User: The target is a cupredoxin domain-containing protein from Pontibacter, and the binder is a nanobody. What chemical problem does the site pose?

Target: MKNTLLLLCCLTLLNGLLPSFGSSSLGSHRVEIVQMRFQPAELSVKKGDTVVFVNKDVVTHNVTEESGKSWKSPALASGESWIVVVSRTSDYYCSFHPMMKGKILIE

Starting nanobody: QVQLQESGGGLVQAGGSLRLSCAASGSLGDKTFWTWYRQAPGKQREWVATMDPRNVTLYASSVEGRFTLSRDNAKNTVYLQMNSLKPEDTAVYYCNLQQGNTKYWGQGTQVTVSS

Modelled complex:
Amino acid sequence: MKNTLLLLCCLTLLNGLLPSFGSSSLGSHRVEIVQMRFQPAELSVKKGDTVVFVNKDVVTHNVTEESGKSWKSPALASGESWIVVVSRTSDYYCSFHPMMKGKILIE
Amino acid sequence: QVQLQESGGGLVQAGGSLRLSCAASGSLGDKTFWTWYRQAPGKQREWVATMDPRNVTLYASSVEGRFTLSRDNAKNTVYLQMNSLKPEDTAVYYCNLQQGNTKYWGQGTQVTVSS
Repeated sequence: MKNTLLLLCCLTLLNGLLPSFGSSSLGSHRVEIVQMRFQPAELSVKKGDTVVFVNKDVVTHNVTEESGKSWKSPALASGESWIVVVSRTSDYYCSFHPMMKGKILIE
Repeated sequence: QVQLQESGGGLVQAGGSLRLSCAASGSLGDKTFWTWYRQAPGKQREWVATMDPRNVTLYASSVEGRFTLSRDNAKNTVYLQMNSLKPEDTAVYYCNLQQGNTKYWGQGTQVTVSS
């Protein structure tokens, strides 16, 4: 009765507010490593956002920031992930497969 | 040194819910990332969800909308609320902490979803 009416109102309000959660200033982003590529290969984020690299390939990869040596993941076996907080525009690559390249752009 | 203990696994029917907990012992830094992984028999380990130090969450597409990650800082514990469970959610669930390049792993907790 009261709870049922409140539940219906919450569902409609929540549905209307779900896009608002997507406008949060804090962000977390996923980059998948699949078929010897970073997907997306180019990612735009805000300073201080989190990027989660997820290895979906069957072979081992890593993520190595190119110019500053500011971050380098350990080896990531299939299914493993590695997380970094990004503070600057970064070119990166897999040090096991140097042709695999990606870029994180700070907006 | 950080040690992790998962709990809350069990057997549940499809459509049911479970809440997993991961409690950390030891001192946590302020740049600690909490991650849940899962691994079904004969399958690759799968990333499930991550919470960053600012409590921003990210989920795998296979669980988004059904699983919710939350944290109790006073208890150094994260929770994975799993709703609308499906047989394909059956796996051992592992808690992980990342601090820089150091990862800490729990022992895992079994979740079995019967049809």

Reply: The site is mostly β-strand surface, where valines and an isoleucine lie among serines, threonine and charged residues. A binder must cover the greasy patches while satisfying nearby polar groups, including exposed backbone. All structures and binding effects here are computed, with no experimental measurements behind them. Numbering is sequential along each chain, not an antibody scheme.

User: What happens when the binder's CDR3 changes, with lysine 103 to asparagine?

Reply: Lys103 hydrogen-bonds to the backbone of target Ser81. Computed binding drops sharply, and no reliable pose emerges. Asparagine may be too short to reach that backbone.

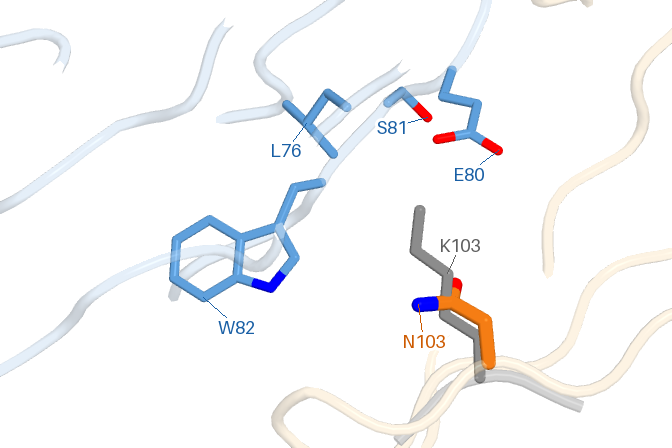
Lysine 103 to asparagine near target Ser81 and Trp82, with the old side chain gray, the new orange and target residues blue. Here and below, any dashes link polar atoms that lie close in one sampled model; the text counts only contacts that most of the models share.

User: And asparagine 55 to glycine, in CDR2?

Reply: Asn55 has no lasting target contact. Computed binding is essentially unchanged. Glycine makes none either, though binder Val56 loses touch with target Leu26. The starting sequence remains the working design.

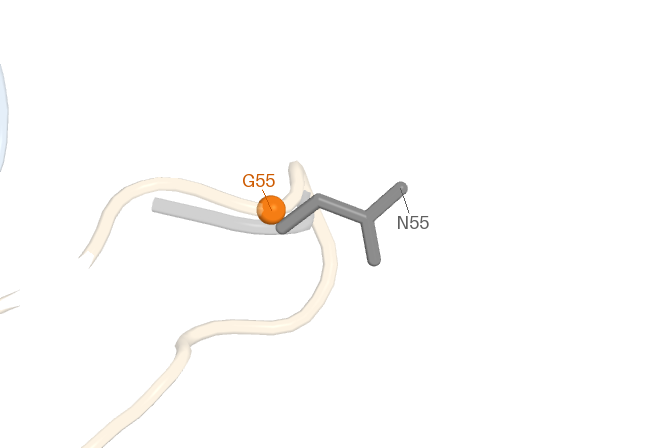
Asparagine 55 to glycine, with no target residue close enough to draw.

User: What about aspartate 52 to asparagine, arginine 54 to glutamine and lysine 103 to leucine?

Reply: Asp52 hydrogen-bonds to target Thr50, Arg54 touches target Leu26 and bonds to the Gly48 backbone, and Lys103 holds target Ser81. The design underperforms badly in silico, without a dependable pose. Leucine's side chain cannot hydrogen-bond, but any of these edits could be responsible.

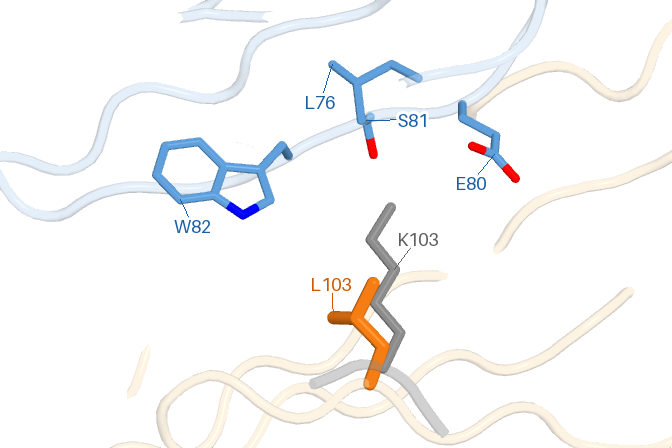
Lysine 103 to leucine, laid onto the earlier pose near target Ser81 and Trp82.

User: Lysine 31 to isoleucine, aspartate 52 to asparagine and lysine 103 to glutamine?

Reply: Lys31, in CDR1, has no steady partner, while the others bond to target Thr50 and Ser81. Computed binding goes up, making this the working design. Ile31 grazes target Val85, Asn52 and Gln103 preserve their predecessors' bonds, and Arg54 releases target Gly48. No edit can claim the gain alone.

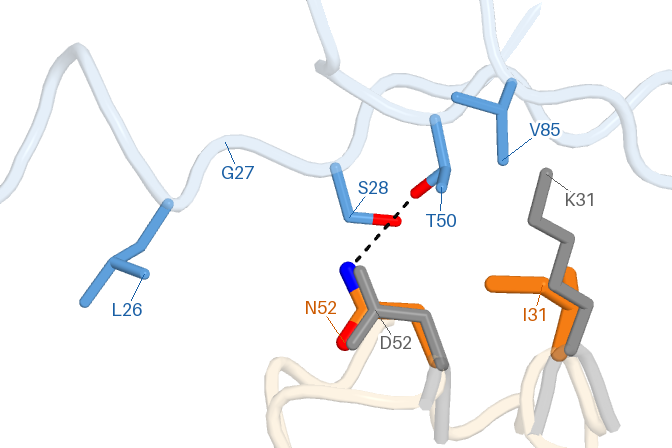
Aspartate 52 to asparagine and lysine 31 to isoleucine, near target Thr50 and Val85.

User: How about phenylalanine 33 to methionine, valine 56 to isoleucine and asparagine 101 to aspartate?

Reply: Phe33 covers target Thr50, Ile83 and Val85, Val56 meets target Ser28, and Asn101 bonds to target Trp82 and the Lys72 backbone. Computed binding falls steeply. The nanobody sits differently, with Met33 on target Ile83, Val84 and Val85, Ile56 on Leu26, and Asp101 salt-bridged to target Arg88. These contacts apparently cannot replace the old arrangement.

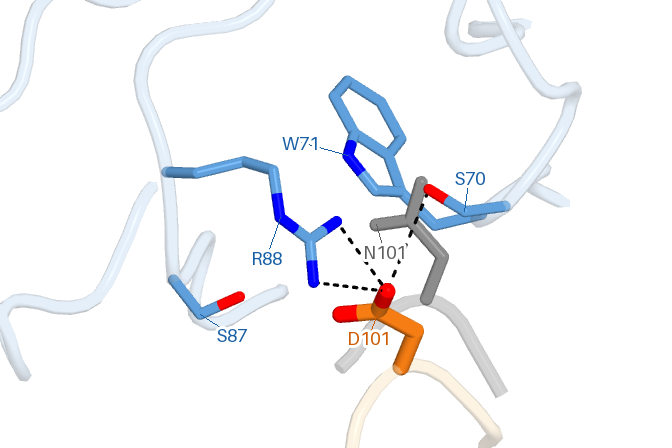
Asparagine 101 to aspartate near target Ser70 and Arg88, with the old binder laid onto the new pose.

User: What does glutamine 103 to lysine do?

Reply: Gln103 bonds to the target's Ser81 backbone. In silico, the design performs about the same, so glutamine stays. Lysine makes that bond too, suggesting that reach and a hydrogen-bond donor matter more than charge.

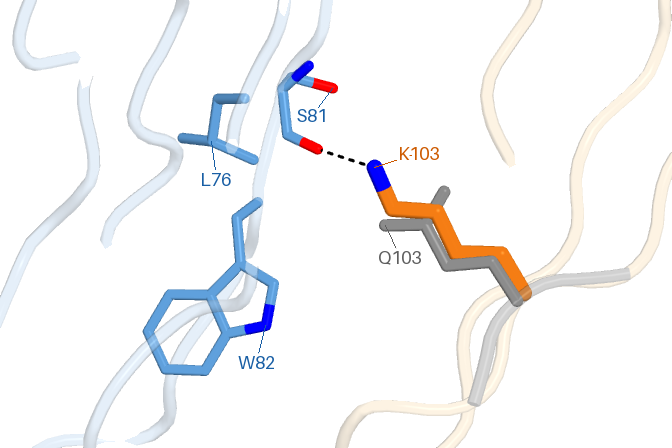
Glutamine 103 to lysine, near target Ser81 and Trp82.

User: Phenylalanine 33 to isoleucine, asparagine 101 to phenylalanine and glutamine 103 to arginine?

Reply: Phe33 covers the target's Ile83 patch, while Asn101 and Gln103 bond to target Lys72, Trp82 and Ser81. This design underperforms by a wide margin in silico, and its placement is uncertain. Altered packing and lost hydrogen bonding may both contribute.

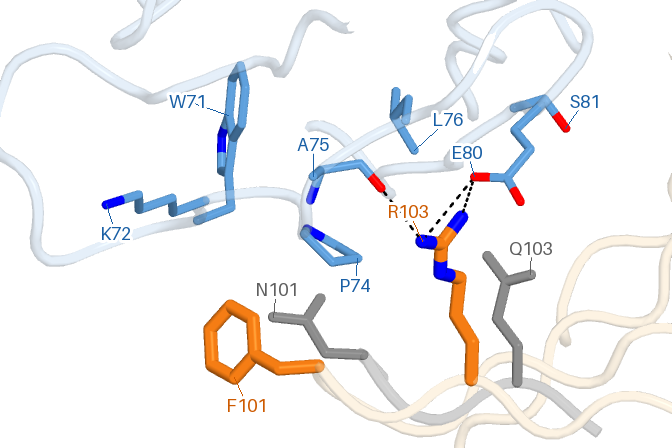
Asparagine 101 to phenylalanine and glutamine 103 to arginine, near target Lys72, Pro74 and Ser81.

User: And phenylalanine 33 to glycine alone?

Reply: The ring lies against target Thr50, Ile83 and Val85. Without it, computed binding plunges and no pose is convincing. In this design, probably little else covers that patch.

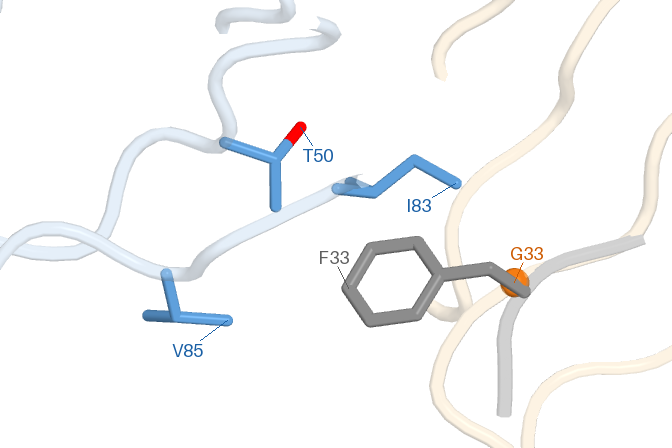
Phenylalanine 33 to glycine, laid onto the earlier pose near target Thr50, Ile83 and Val85.

User: What about asparagine 52 to aspartate?

Reply: Asn52 rests against target Thr50 and hydrogen-bonds to it. Computed binding goes far down, with no trustworthy pose. The contacts don't explain this, since aspartate makes the same bond in the starting design. Its effect may depend on the surrounding residues.

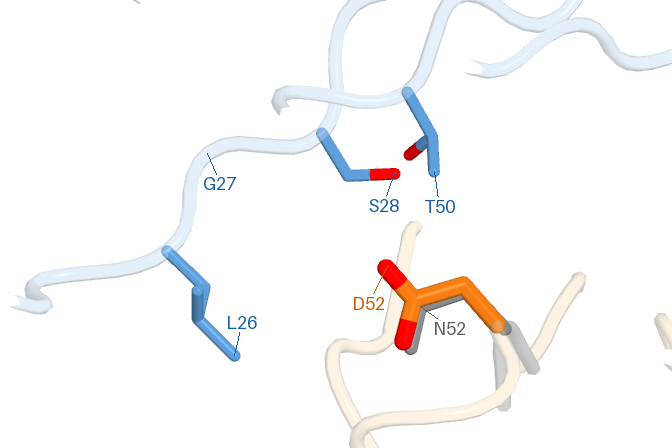
Asparagine 52 to aspartate, near target Ser28 and Thr50.

User: Phenylalanine 33 to methionine, threonine 50 to leucine and glutamine 98 to tyrosine?

Reply: All three touch target Ile83. Binder Thr50 also meets target Val52, and Gln98 bonds to the Ile83 backbone. The design heavily underperforms in silico and finds no clear pose. Larger side chains at 50 and 98 may crowd the strand.

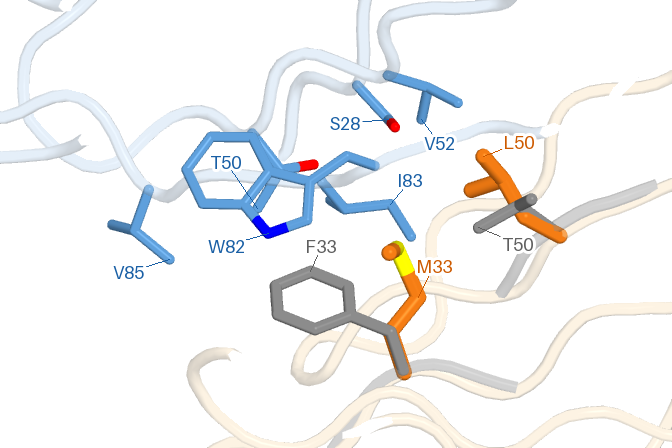
Phenylalanine 33 to methionine and threonine 50 to leucine, laid onto the earlier pose near target Val52 and Ile83.

User: How does proline 53 to phenylalanine fare?

Reply: Pro53, in CDR2, makes no sustained contact. The edit outperforms the working design in silico and is carried forward. Phe53 lies against target Thr50 and Val85, plausibly burying more nonpolar surface.

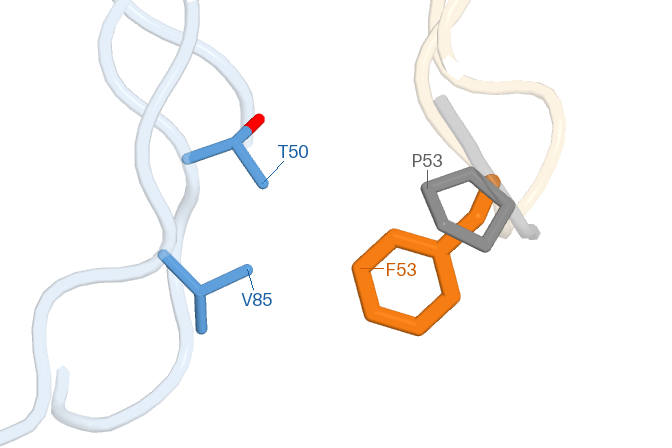
Proline 53 to phenylalanine, near target Thr50 and Val85.

User: Phenylalanine 33 to alanine, threonine 57 to serine and tyrosine 59 to isoleucine?

Reply: Phe33 now touches target Thr50 and Ile83, Thr57 has no steady partner, and Tyr59's backbone bonds to target Arg30. Computed binding goes down sharply, leaving no credible pose. Lost cover over Ile83 is one possible cause.

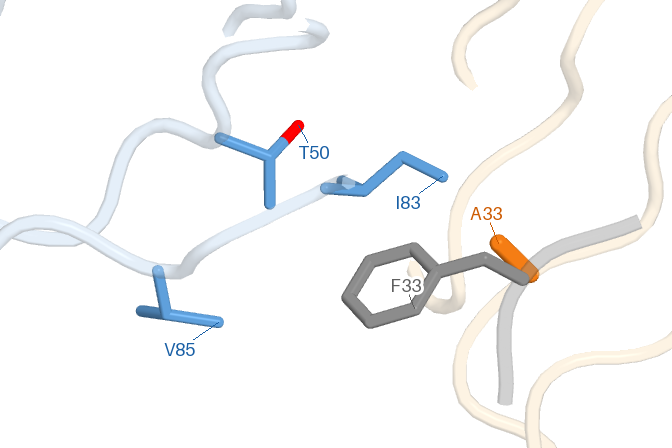
Phenylalanine 33 to alanine, laid onto the earlier pose near target Thr50, Ile83 and Val85.

User: Asparagine 52 to aspartate, arginine 54 to glutamine and asparagine 55 to glycine?

Reply: Asn52 bonds to target Thr50, Arg54 leans on target Leu26, and Asn55 is free. In silico, the design underperforms severely, with no settled pose. Adding a negative charge while removing a nearby positive one may disturb CDR2.

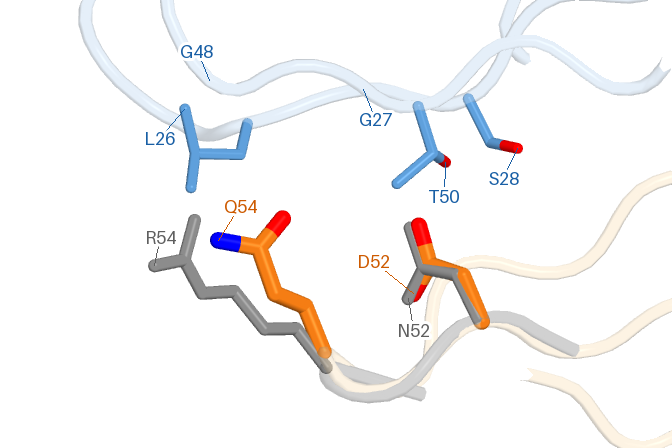
Asparagine 52 to aspartate and arginine 54 to glutamine, laid onto the earlier pose near target Leu26 and Thr50.

User: And leucine 58 to tyrosine?

Reply: Leu58 nestles among target Ser28, His29, Arg30 and Val52. Computed binding suffers a large drop, and the pose becomes unreliable. The ring is probably too bulky for that space.

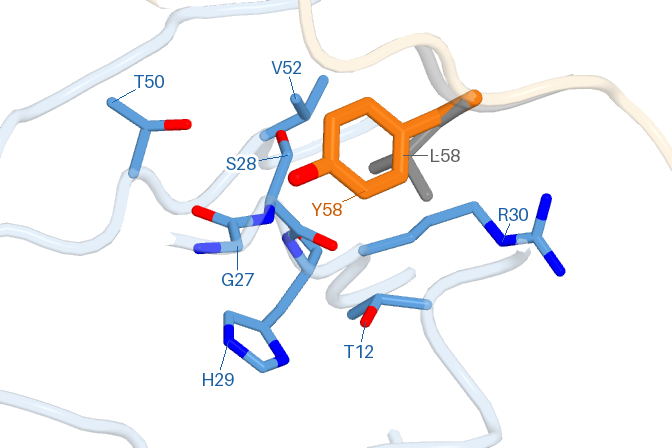
Leucine 58 to tyrosine, near target Ser28, His29, Arg30 and Val52.

User: Threonine 32 to valine, phenylalanine 33 to glycine and asparagine 52 to aspartate?

Reply: Thr32 has no steady contact, Phe33 covers target Thr50 and Ile83, and Asn52 bonds to target Thr50. Computed binding rises greatly, and this becomes the working design. Val32 now meets target Ile83, which Gly33 only brushes, and Asp52 keeps the bond. Arg54 gains a salt bridge to target Asp49 and bonds to target Thr50 and the Gly27 backbone, while Asn101 loses its bonds.

Gly33 and Asp52 each lower computed binding when introduced alone earlier, so context matters. Val32 and Phe53 may now replace the missing ring, and Asp52 may orient Arg54.

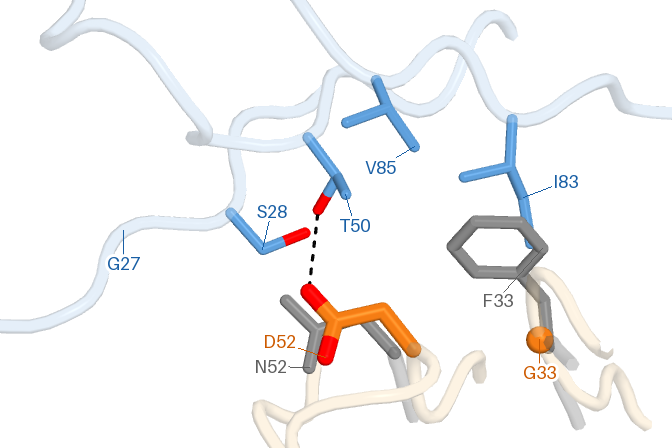
Asparagine 52 to aspartate and phenylalanine 33 to glycine, near target Thr50, Ile83 and Val85.

User: Valine 32 to threonine, glycine 33 to glutamate and asparagine 55 to glycine?

Reply: Val32 contacts target Ile83, Gly33 skims it, and Asn55 has no regular partner. The design greatly underperforms in silico. Its pose shifts, with Glu33 bonding to target His97 and Thr32 making no steady contact. The Ile83 patch probably disfavors a charged neighbor.

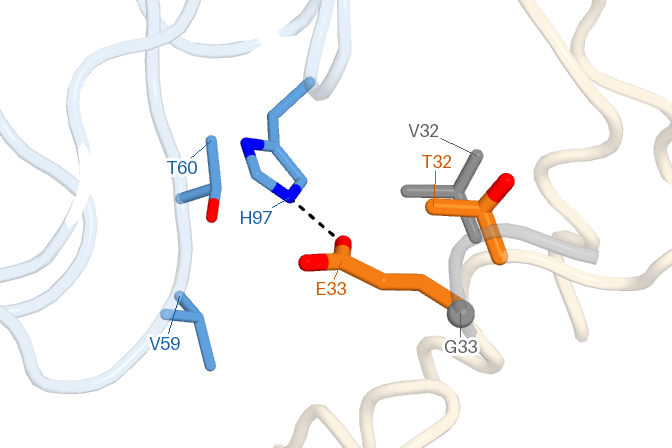
Glycine 33 to glutamate and valine 32 to threonine near target His97, with the old binder laid onto the new pose.

User: What about aspartate 52 to threonine?

Reply: Asp52 bonds to target Thr50. Computed binding goes down. Thr52 still touches that residue but bonds to target Ser28 instead, and binder Trp47 gains a backbone bond to target Gly79. Arg54 loses its salt bridge and hydrogen bonds, supporting the idea that aspartate positions it here.

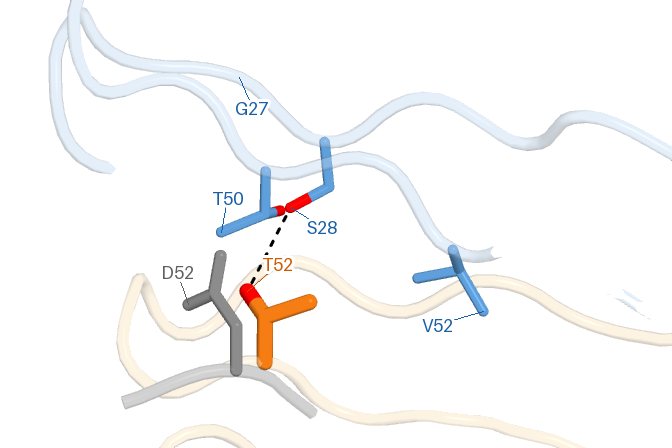
Aspartate 52 to threonine, near target Ser28 and Thr50.

User: Valine 32 to asparagine, phenylalanine 53 to serine and arginine 54 to valine?

Reply: Val32 and Phe53 cover target Ile83, Thr50 and Val85, while Arg54 engages target Leu26, Gly27, Asp49 and Thr50. Computed binding falls a long way. Asn32 still reaches Ile83, but Ser53 has no lasting contact and Val54 retains only Leu26. Lost packing and lost polar bonds probably both count.

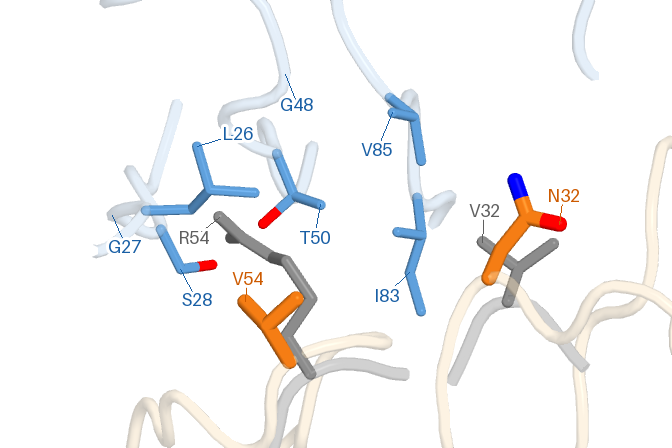
Arginine 54 to valine and valine 32 to asparagine, near target Leu26, Thr50 and Ile83.

User: Which design comes out best overall?

Reply: The one carrying Ile31, Val32, Gly33, Phe53 and Gln103, with Asp52 restored. It far outperforms the start in silico, with a confidently predicted interface.

Final nanobody: QVQLQESGGGLVQAGGSLRLSCAASGSLGDIVGWTWYRQAPGKQREWVATMDFRNVTLYASSVEGRFTLSRDNAKNTVYLQMNSLKPEDTAVYYCNLQQGNTQYWGQGTQVTVSS

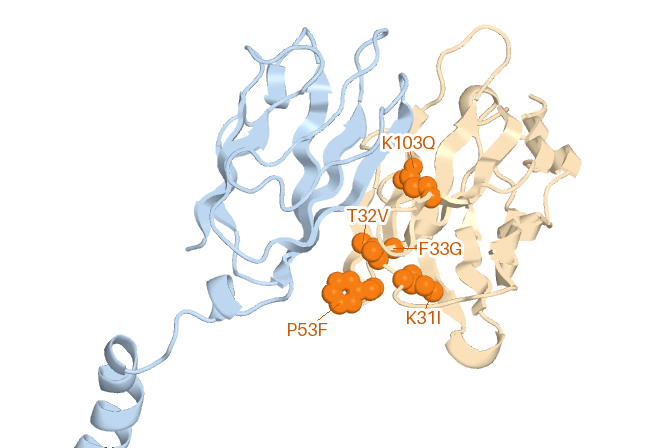
The final complex, with the target pale blue, the binder pale orange and side chains that differ from the start as orange spheres.

User: So what does this target want from a binder?

Reply: The predictions favor nonpolar cover over target Thr50, Ile83 and Val85, here from binder Val32 and Phe53, and a compact hydrophobic residue, Leu58, against target Val52. They favor Asp52 paired with Arg54, which reaches target Asp49, and long hydrogen-bond donors at 98 and 103 for the target's Ile83 and Ser81 backbone. The unedited framework contributes too: Tyr37 bonds to target Ser81, Arg45 pairs with target Glu80, and Trp47 rests on target Arg30 and Val54.

They disfavor tyrosine at 58, asparagine at 103, threonine at 52, and removing Phe33 without other cover. Designs that lose Arg54 or put charge at 33 also fare poorly in silico, though always alongside other edits.